# A nanobody against the nucleoside triphosphatase YtkD

The nanobody covered a surface of Bacillales YtkD made of loops, strands and a short stretch of helix, where lysines and arginines lay among aromatic and aliphatic side chains. All structures, and whether each change helped or hurt binding, were computed and never checked by experiment.

Target sequence: MTEKTFQDFYQNQVYFSTDDHPYGSDPRHVWVITRHKGDWLLTKHRSRGMEFPGGKVEAGETAEQAAVREVYEETGGIVRDIHYIGQYRVEGRKETVIKNVYFADVPEVEKKDNYHETRGPRFVQKLPGRIRGHRGYSFIMKDDVLPLSLAEVARRFPEGSAKMRGS

Starting nanobody: EVQLQASGGGLVQPGGSLRLSCAASGITRRIGIMSWYRQAPGKQREVVATIRNDGGINYQDSVEGRFTISRDMAKNTVYLQMNSLKPEDTAVYFCNAVVDYNFGEEYWGQGTQVTVSS

Predicted complex (target, then binder):
């Protein structure tokens, strides 16, 4: 994929690619496009709204470990296989942040007593067509990272063939 | 430099009302999220109400229907109208602004005490 450039909601310049880690091996954050039995698996962040799970990579863990942990913490989703989708860098005034995007089919979702900064899982059959204007959705969902990532997921992990086999 | 000035706390009887204000100054960028948090004695600070600059609003379950968050974009001020106050609403209330989530750019105002007692 050719590198895509755009601005995020905060007007930071963003560089996105589906190539293998073109911006570096040590992302600060991970973001996981999650699917459960044909539905998108989101979380409802207490202050940001509806979003795919994600967060900061902590000391002593890999980006993949952080992705698996964040899905469980925010949704109760138990990840068995996780797939790198792409990477983006956000250019701020003083620093640059590198973020990894993953995809996971999540076969099991465990109910938890505490989802920390979120209100737990939300199952969405179809994302809104005009998500950028949707007041229930987080800023994280409101730039081109989402549609570019979903396009790559659809190309590599078509939901329809797996869902038809399971029905 | 972003500074948040919270005001409007006080002592009120159960069933009463208060209006909190939080004025932001030093803004050179759009503030993405403004929130009210509260911290009761012996408890952790918790988010009460949030307003995003795209119009998104969230409330804690226990205050929904009683509290209303709103903003005045021209004054960079967020308000919390608190109606039907209960003793369990007693807490120090803090305003919070997240200017840019990507970089953890976040600011807190000083607390304002709300006390609900007969």
């Amino acid at each position: 994929m050719t590198e895509k450039t755009f601005q995020d909601f905060y007007q930071n310049q963003v560089y996105f690619s589906t190539d293998d880690h073109p911006y570096g091996s040590d992302p600060r954050h991970v973001w996981v496009i999650t699917r459960h039995k044909g539905d998108w698996l989101l979380t409802k962040h207490r202050s940001r709204g509806m979003e795919f799970p994600g967060g900061k990579v902590e000391a002593g863990e890999t980006a993949e470990q952080a992705a698996v942990r964040e899905v469980y913490e925010e949704t109760g989703g138990i990840v068995r296989d996780i797939h790198y989708i792409g990477q983006y860098r956000v250019e701020g005034r003083k620093e640059t942040v590198i973020k990894n995007v993953y995809f996971a089919d999540v076969p099991e979702v465990e109910k938890k007593d505490n989802y920390h900064e979120t209100r737990g899982p939300r199952f969405v059959q179809k994302l809104p067509g005009r998500i950028r204007g949707h007041r229930g959705y987080s800023f994280i969902m409101k730039d081109d990272v989402l549609p570019l990532s979903l396009a790559e997921v659809a190309r590599r992990f078509p939901e329809g063939s797996a869902k038809m086999r399971g029905s | 430099e972003v500074q948040l000035q919270a005001s409007g706390g006080g002592l009120v009887q159960p069933g009463g009302s208060l209006r909190l204000s939080c004025a932001a100054s030093g803004i050179t960028r759009r503030i993405g999220i403004m929130s009210w948090y509260r911290q009761a004695p012996g408890k952790q600070r918790e988010v009460v109400a949030t307003i995003r600059n795209d119009g998104g609003i969230n409330y804690q379950d226990s205050v929904e229907g009683r509290f209303t968050i709103s903003r005045d974009m021209a004054k960079n001020t967020v308000y919390l109208q608190m109606n039907s106050l209960k003793p369990e609403d007693t807490a120090v209330y803090f305003c919070n602004a997240v200017v840019d989530y990507n970089f953890g750019e976040e600011y807190w105002g000083q607390g304002t005490q709300v006390t609900v007692s007969s």

Residues are numbered sequentially along each chain, not by an antibody scheme. Each variant was made on the template, the best nanobody design up to that point.

## The CDRs against the target's loops and strands

R52W replaced a CDR2 arginine that hydrogen-bonded to the backbone of target S47 and R135 and lay against R48. The change was computed to be strongly unfavorable. No reliable binding pose emerged, perhaps because a bulky indole could not reproduce the arginine's backbone bonds.

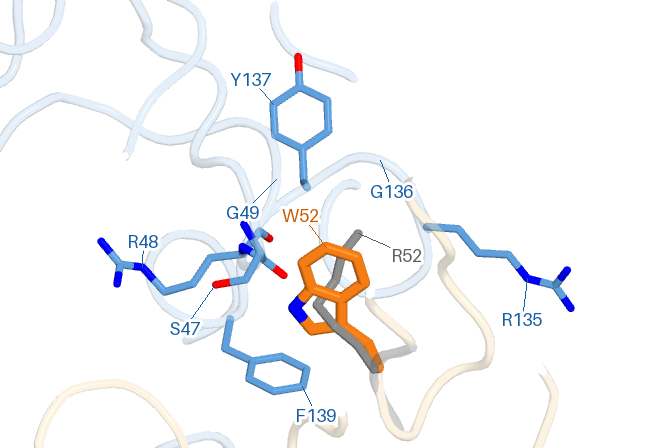
R52W is overlaid on the template's pose near target S47, R48 and R135, with the old side chain gray, the new one orange and target residues blue. Dashes in these pictures mark polar contacts in a single prediction; the text follows the consensus of the predictions, so the two can differ.

In CDR1, S35G removed a serine that only grazed target S47. The prediction was neutral, and the template stood. Glycine made no lasting contact, while hydrogen bonds shifted elsewhere: binder T50, for example, replaced binder R52 on the backbone of target S47. Gains and losses may have canceled.

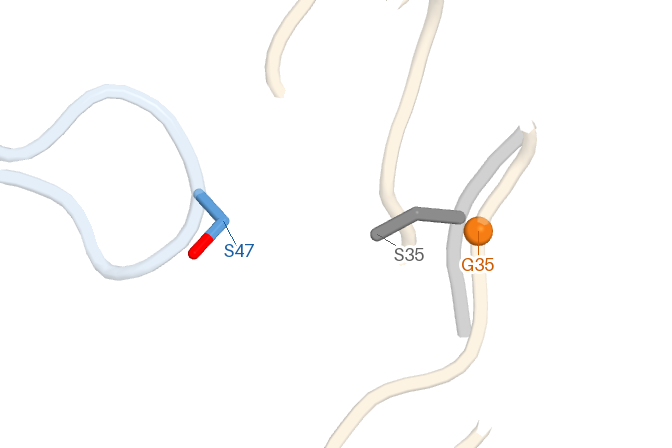
S35G is shown beside target S47.

N102I altered a CDR3 asparagine that hydrogen-bonded to target D8 and K99 and touched V90. This was computed to be highly unfavorable, and the nanobody could not be placed with confidence. Isoleucine probably left those charged target groups without a polar partner.

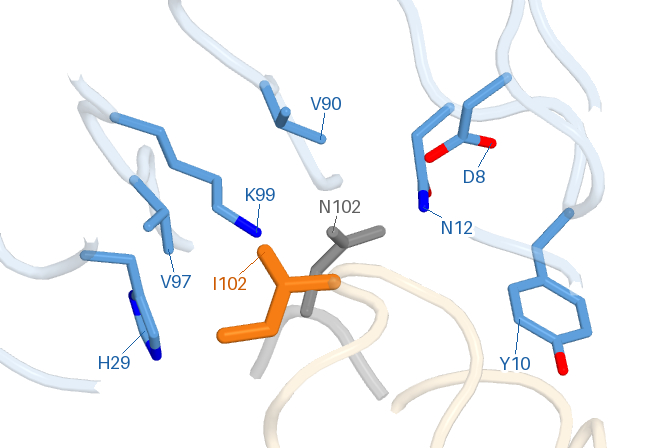
N102I is shown among target D8, V90 and K99.

G32S added a side chain where CDR1 brushed target Y10 and F139. Predicted binding was essentially unchanged, so glycine stayed. The serine rested against those rings, apparently to little benefit.

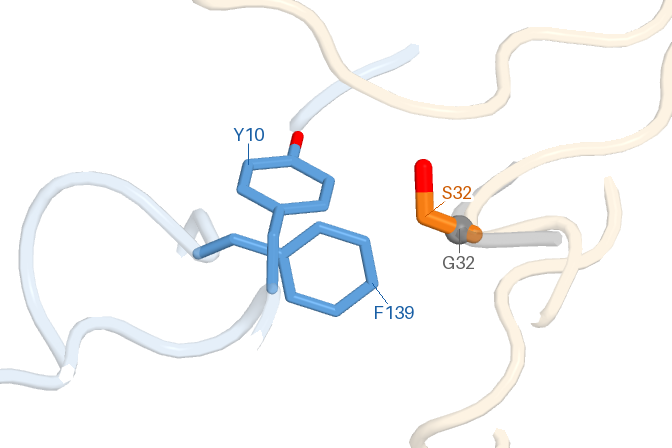
G32S is shown with target Y10 and F139.

F103Y put a hydroxyl on the CDR3 ring that lay over target V90, G92, E95 and V97. The computed effect was strongly unfavorable. With no dependable pose, the cause was uncertain, but the hydroxyl may have been hard to fit or bury on this largely nonpolar patch.

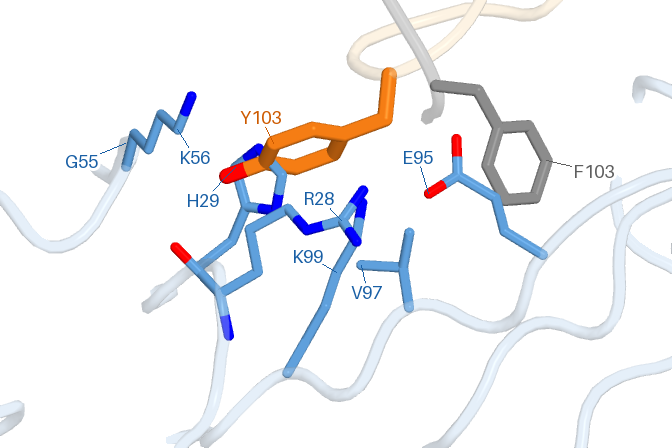
F103Y is overlaid on the template's pose near target E95, V97 and K99.

## CDR2, CDR3 and the target's basic side chains

G104D changed a CDR3 glycine that had no consistent contact with the target. It was computed to be favorable and became the template. The aspartate formed a salt bridge with target K56, which likely explained the gain.

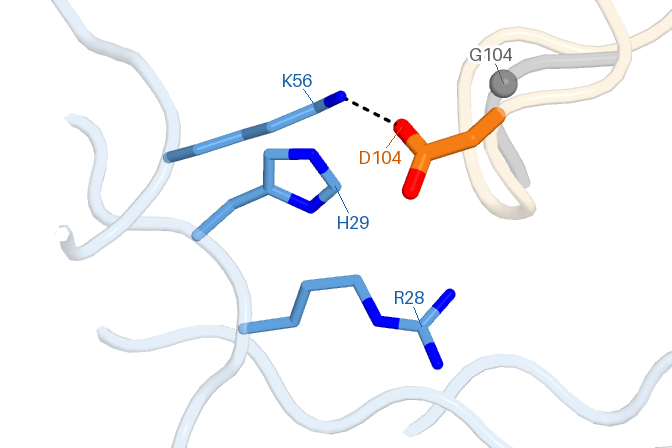
G104D is shown near target R28, H29 and K56.

T50Y enlarged a CDR2 threonine that sat against target S47. The prediction was markedly unfavorable. Tyrosine touched target S47 and R48, but binder R52 lost its hold on those residues, and the salt bridge from binder D61 to target R119 disappeared. The ring seemed to crowd out its neighbors.

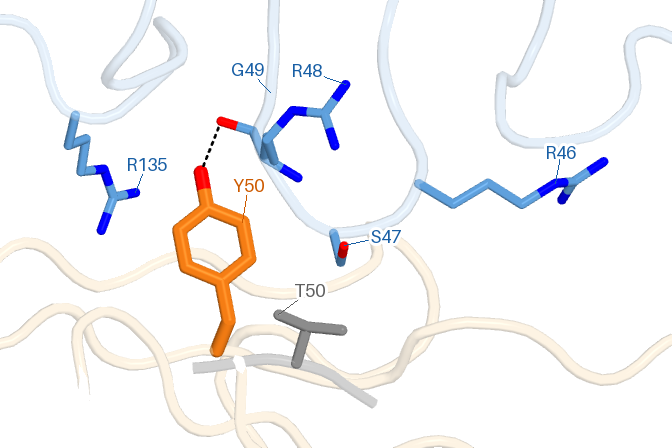
T50Y is shown beside target R46, S47 and R48.

Also in CDR2, N58E replaced an asparagine that scarcely reached target K44 and R46. Computed to be favorable, it joined G104D in the template. The glutamate made a salt bridge with target K44, and binder R52 and D54 took over contact with target F139 from binder I33 and Y101. Pairing with another lysine was the simplest explanation.

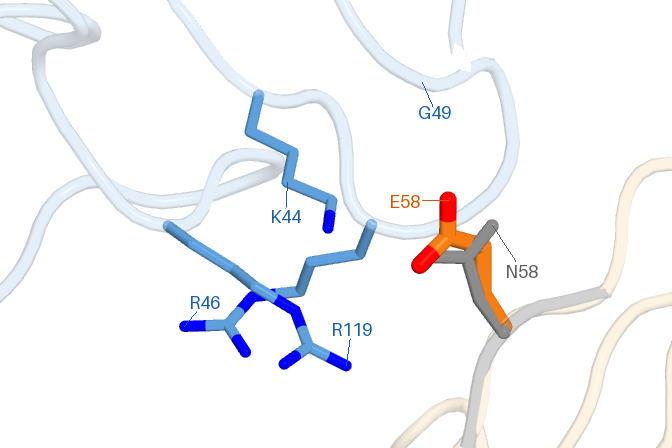
N58E is shown with target K44, R46 and R119.

D104E lengthened the acid paired with target K56. The computed result was neutral, and aspartate was retained. Glutamate kept the salt bridge and leaned on the lysine, suggesting that either length could deliver the charge.

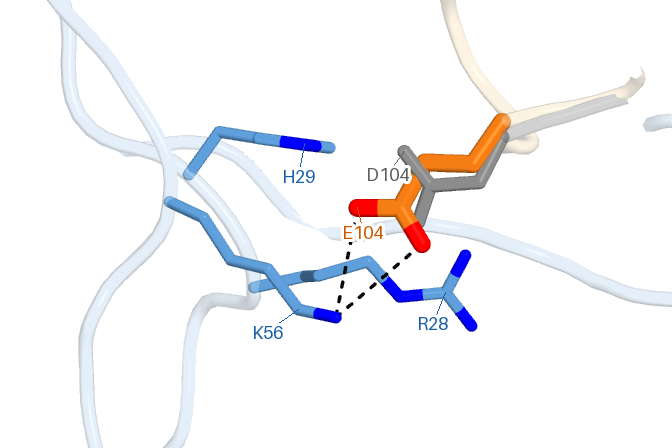
D104E is shown near target R28, H29 and K56.

The next variant combined R29S with D104E. Binder R29, in CDR1, had been near the like-charged target R93, while binder D104 paired with target K56. Together the changes were computed to be neutral, and neither was kept. The serine made no stable contact, and the glutamate bridged target R28 and K56 and hydrogen-bonded to H29. These seemingly improved contacts did not explain the flat result.

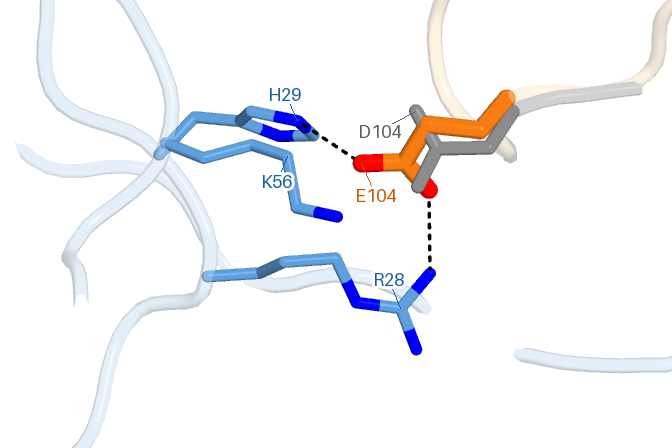
D104E, made alongside R29S, is shown with target R28, H29 and K56.

D104Q put a neutral amide in place of the acid facing target K56. This was computed to be unfavorable. Glutamine touched and hydrogen-bonded to the lysine but could not form a salt bridge. Since the similarly sized glutamate had been tolerated, the missing charge was the likely cause.

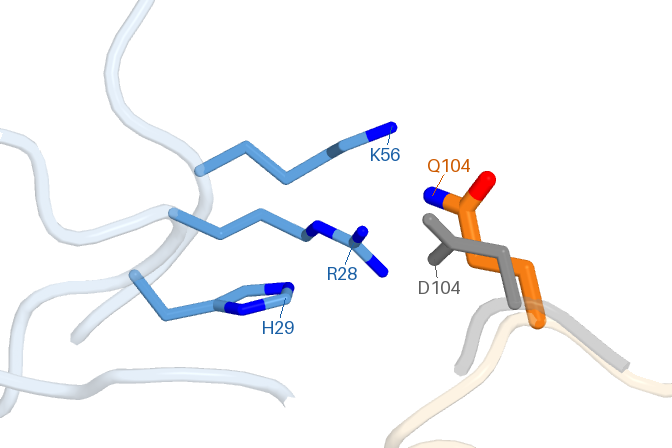
D104Q is shown beside target R28, H29 and K56.

R52M exchanged the arginine that bonded to the backbone of target S47 and R135 and now rested on R48 and F139. The prediction came out unfavorable. Methionine kept only the contact with target R48, and binder E58 lost its salt bridge to target K44. A flexible nonpolar chain apparently fitted but could not substitute for the hydrogen-bond donors.

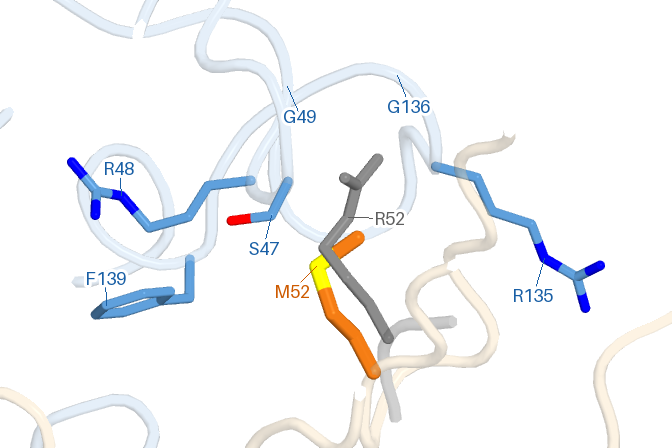
R52M is shown among target S47, R48, R135 and F139.

## CDR contacts across the loop and strand surface

I33M and N102Q were made together. Binder I33, in CDR1, had touched target R48, while binder N102 hydrogen-bonded to target D8 and K99 and lay against V90. The pair was computed to be favorable and was carried forward. Methionine reached target S47 as well as R48. Glutamine preserved the asparagine's contacts, adding packing against target Y10 and a backbone hydrogen bond with K99. The longer side chains may have filled the interface better, though neither change could be credited alone.

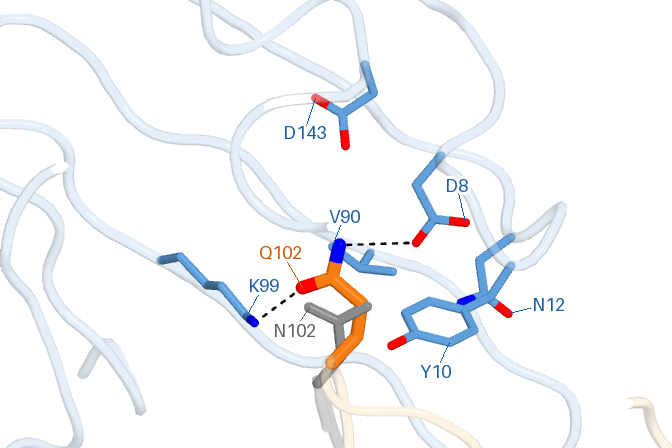
N102Q, made alongside I33M, is shown with target D8, Y10, V90 and K99.

G55A added a methyl group where CDR2 skimmed target R135. It made no appreciable difference to predicted binding and was dropped. Alanine settled against the arginine, a contact probably too small to matter.

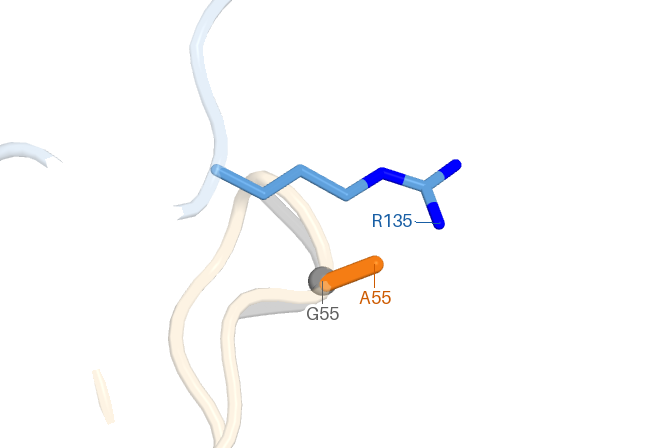
G55A is shown beside target R135.

D104E was tried on the updated template, whose aspartate hydrogen-bonded to target H29 and paired with K56. The computed effect was again neutral, leaving aspartate in place. Glutamate lay along target K56 and held the salt bridge without the H29 bond, consistent with charge mattering most.

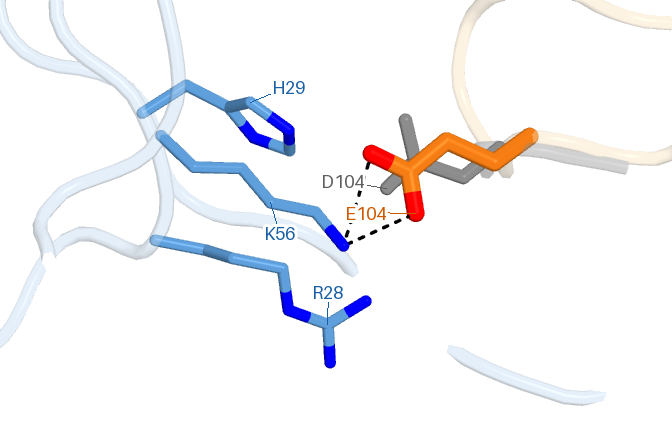
D104E is shown with target R28, H29 and K56.

F103M replaced the ring covering target N12, V90, G92, E95 and V97. The change was computed to be neutral, and phenylalanine remained. Methionine still covered target V90, G92 and V97, suggesting that nonpolar packing counted for more than aromaticity.

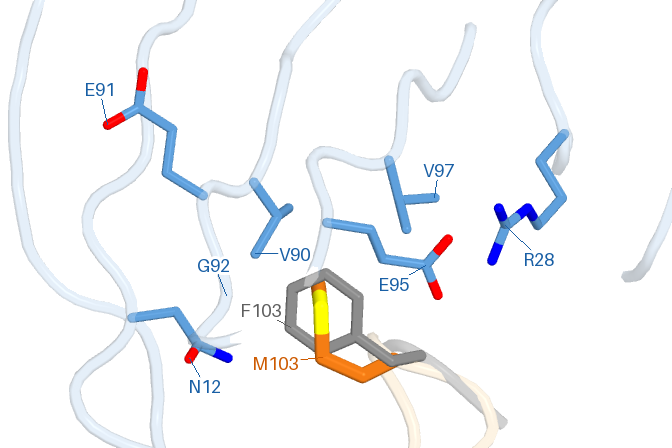
F103M is shown over target V90, G92 and V97.

## The whole interface

The best design carried I33M, N58E, N102Q and G104D. Its binding was computed to be far more favorable than that of the starting nanobody, and its interface was predicted with confidence.

Final nanobody: EVQLQASGGGLVQPGGSLRLSCAASGITRRIGMMSWYRQAPGKQREVVATIRNDGGIEYQDSVEGRFTISRDMAKNTVYLQMNSLKPEDTAVYFCNAVVDYQFDEEYWGQGTQVTVSS

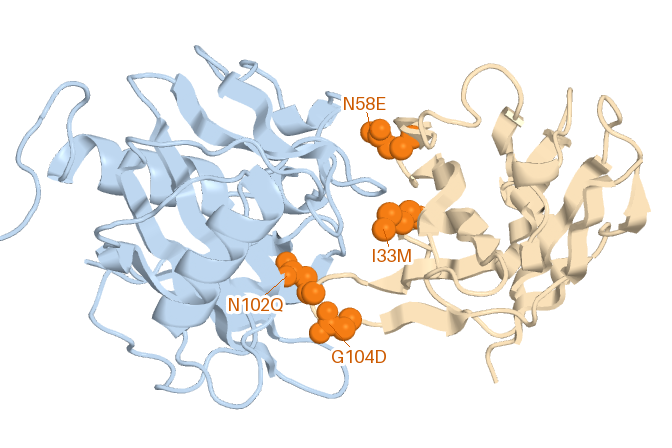
The final complex is shown with the target pale blue, the binder pale orange and the side chains that differ from the start as orange spheres.

The predictions favored acids facing the target's lysines: glutamate at binder position 58 for target K44, and aspartate or glutamate at 104 for target K56. They also favored arginine at binder position 52 to bond with the target's loop backbones, an amide at 102 for target D8 and K99, and phenylalanine or methionine at 103 over target V90 and V97. Binder M33 and Q102 were favored as a pair, while small changes at 32, 35 and 55 offered no clear gain. The binder changes to avoid, by these predictions, were a large ring at 50, tryptophan or methionine at 52, a nonpolar branched residue at 102, a ring hydroxyl at 103 and loss of the negative charge at 104.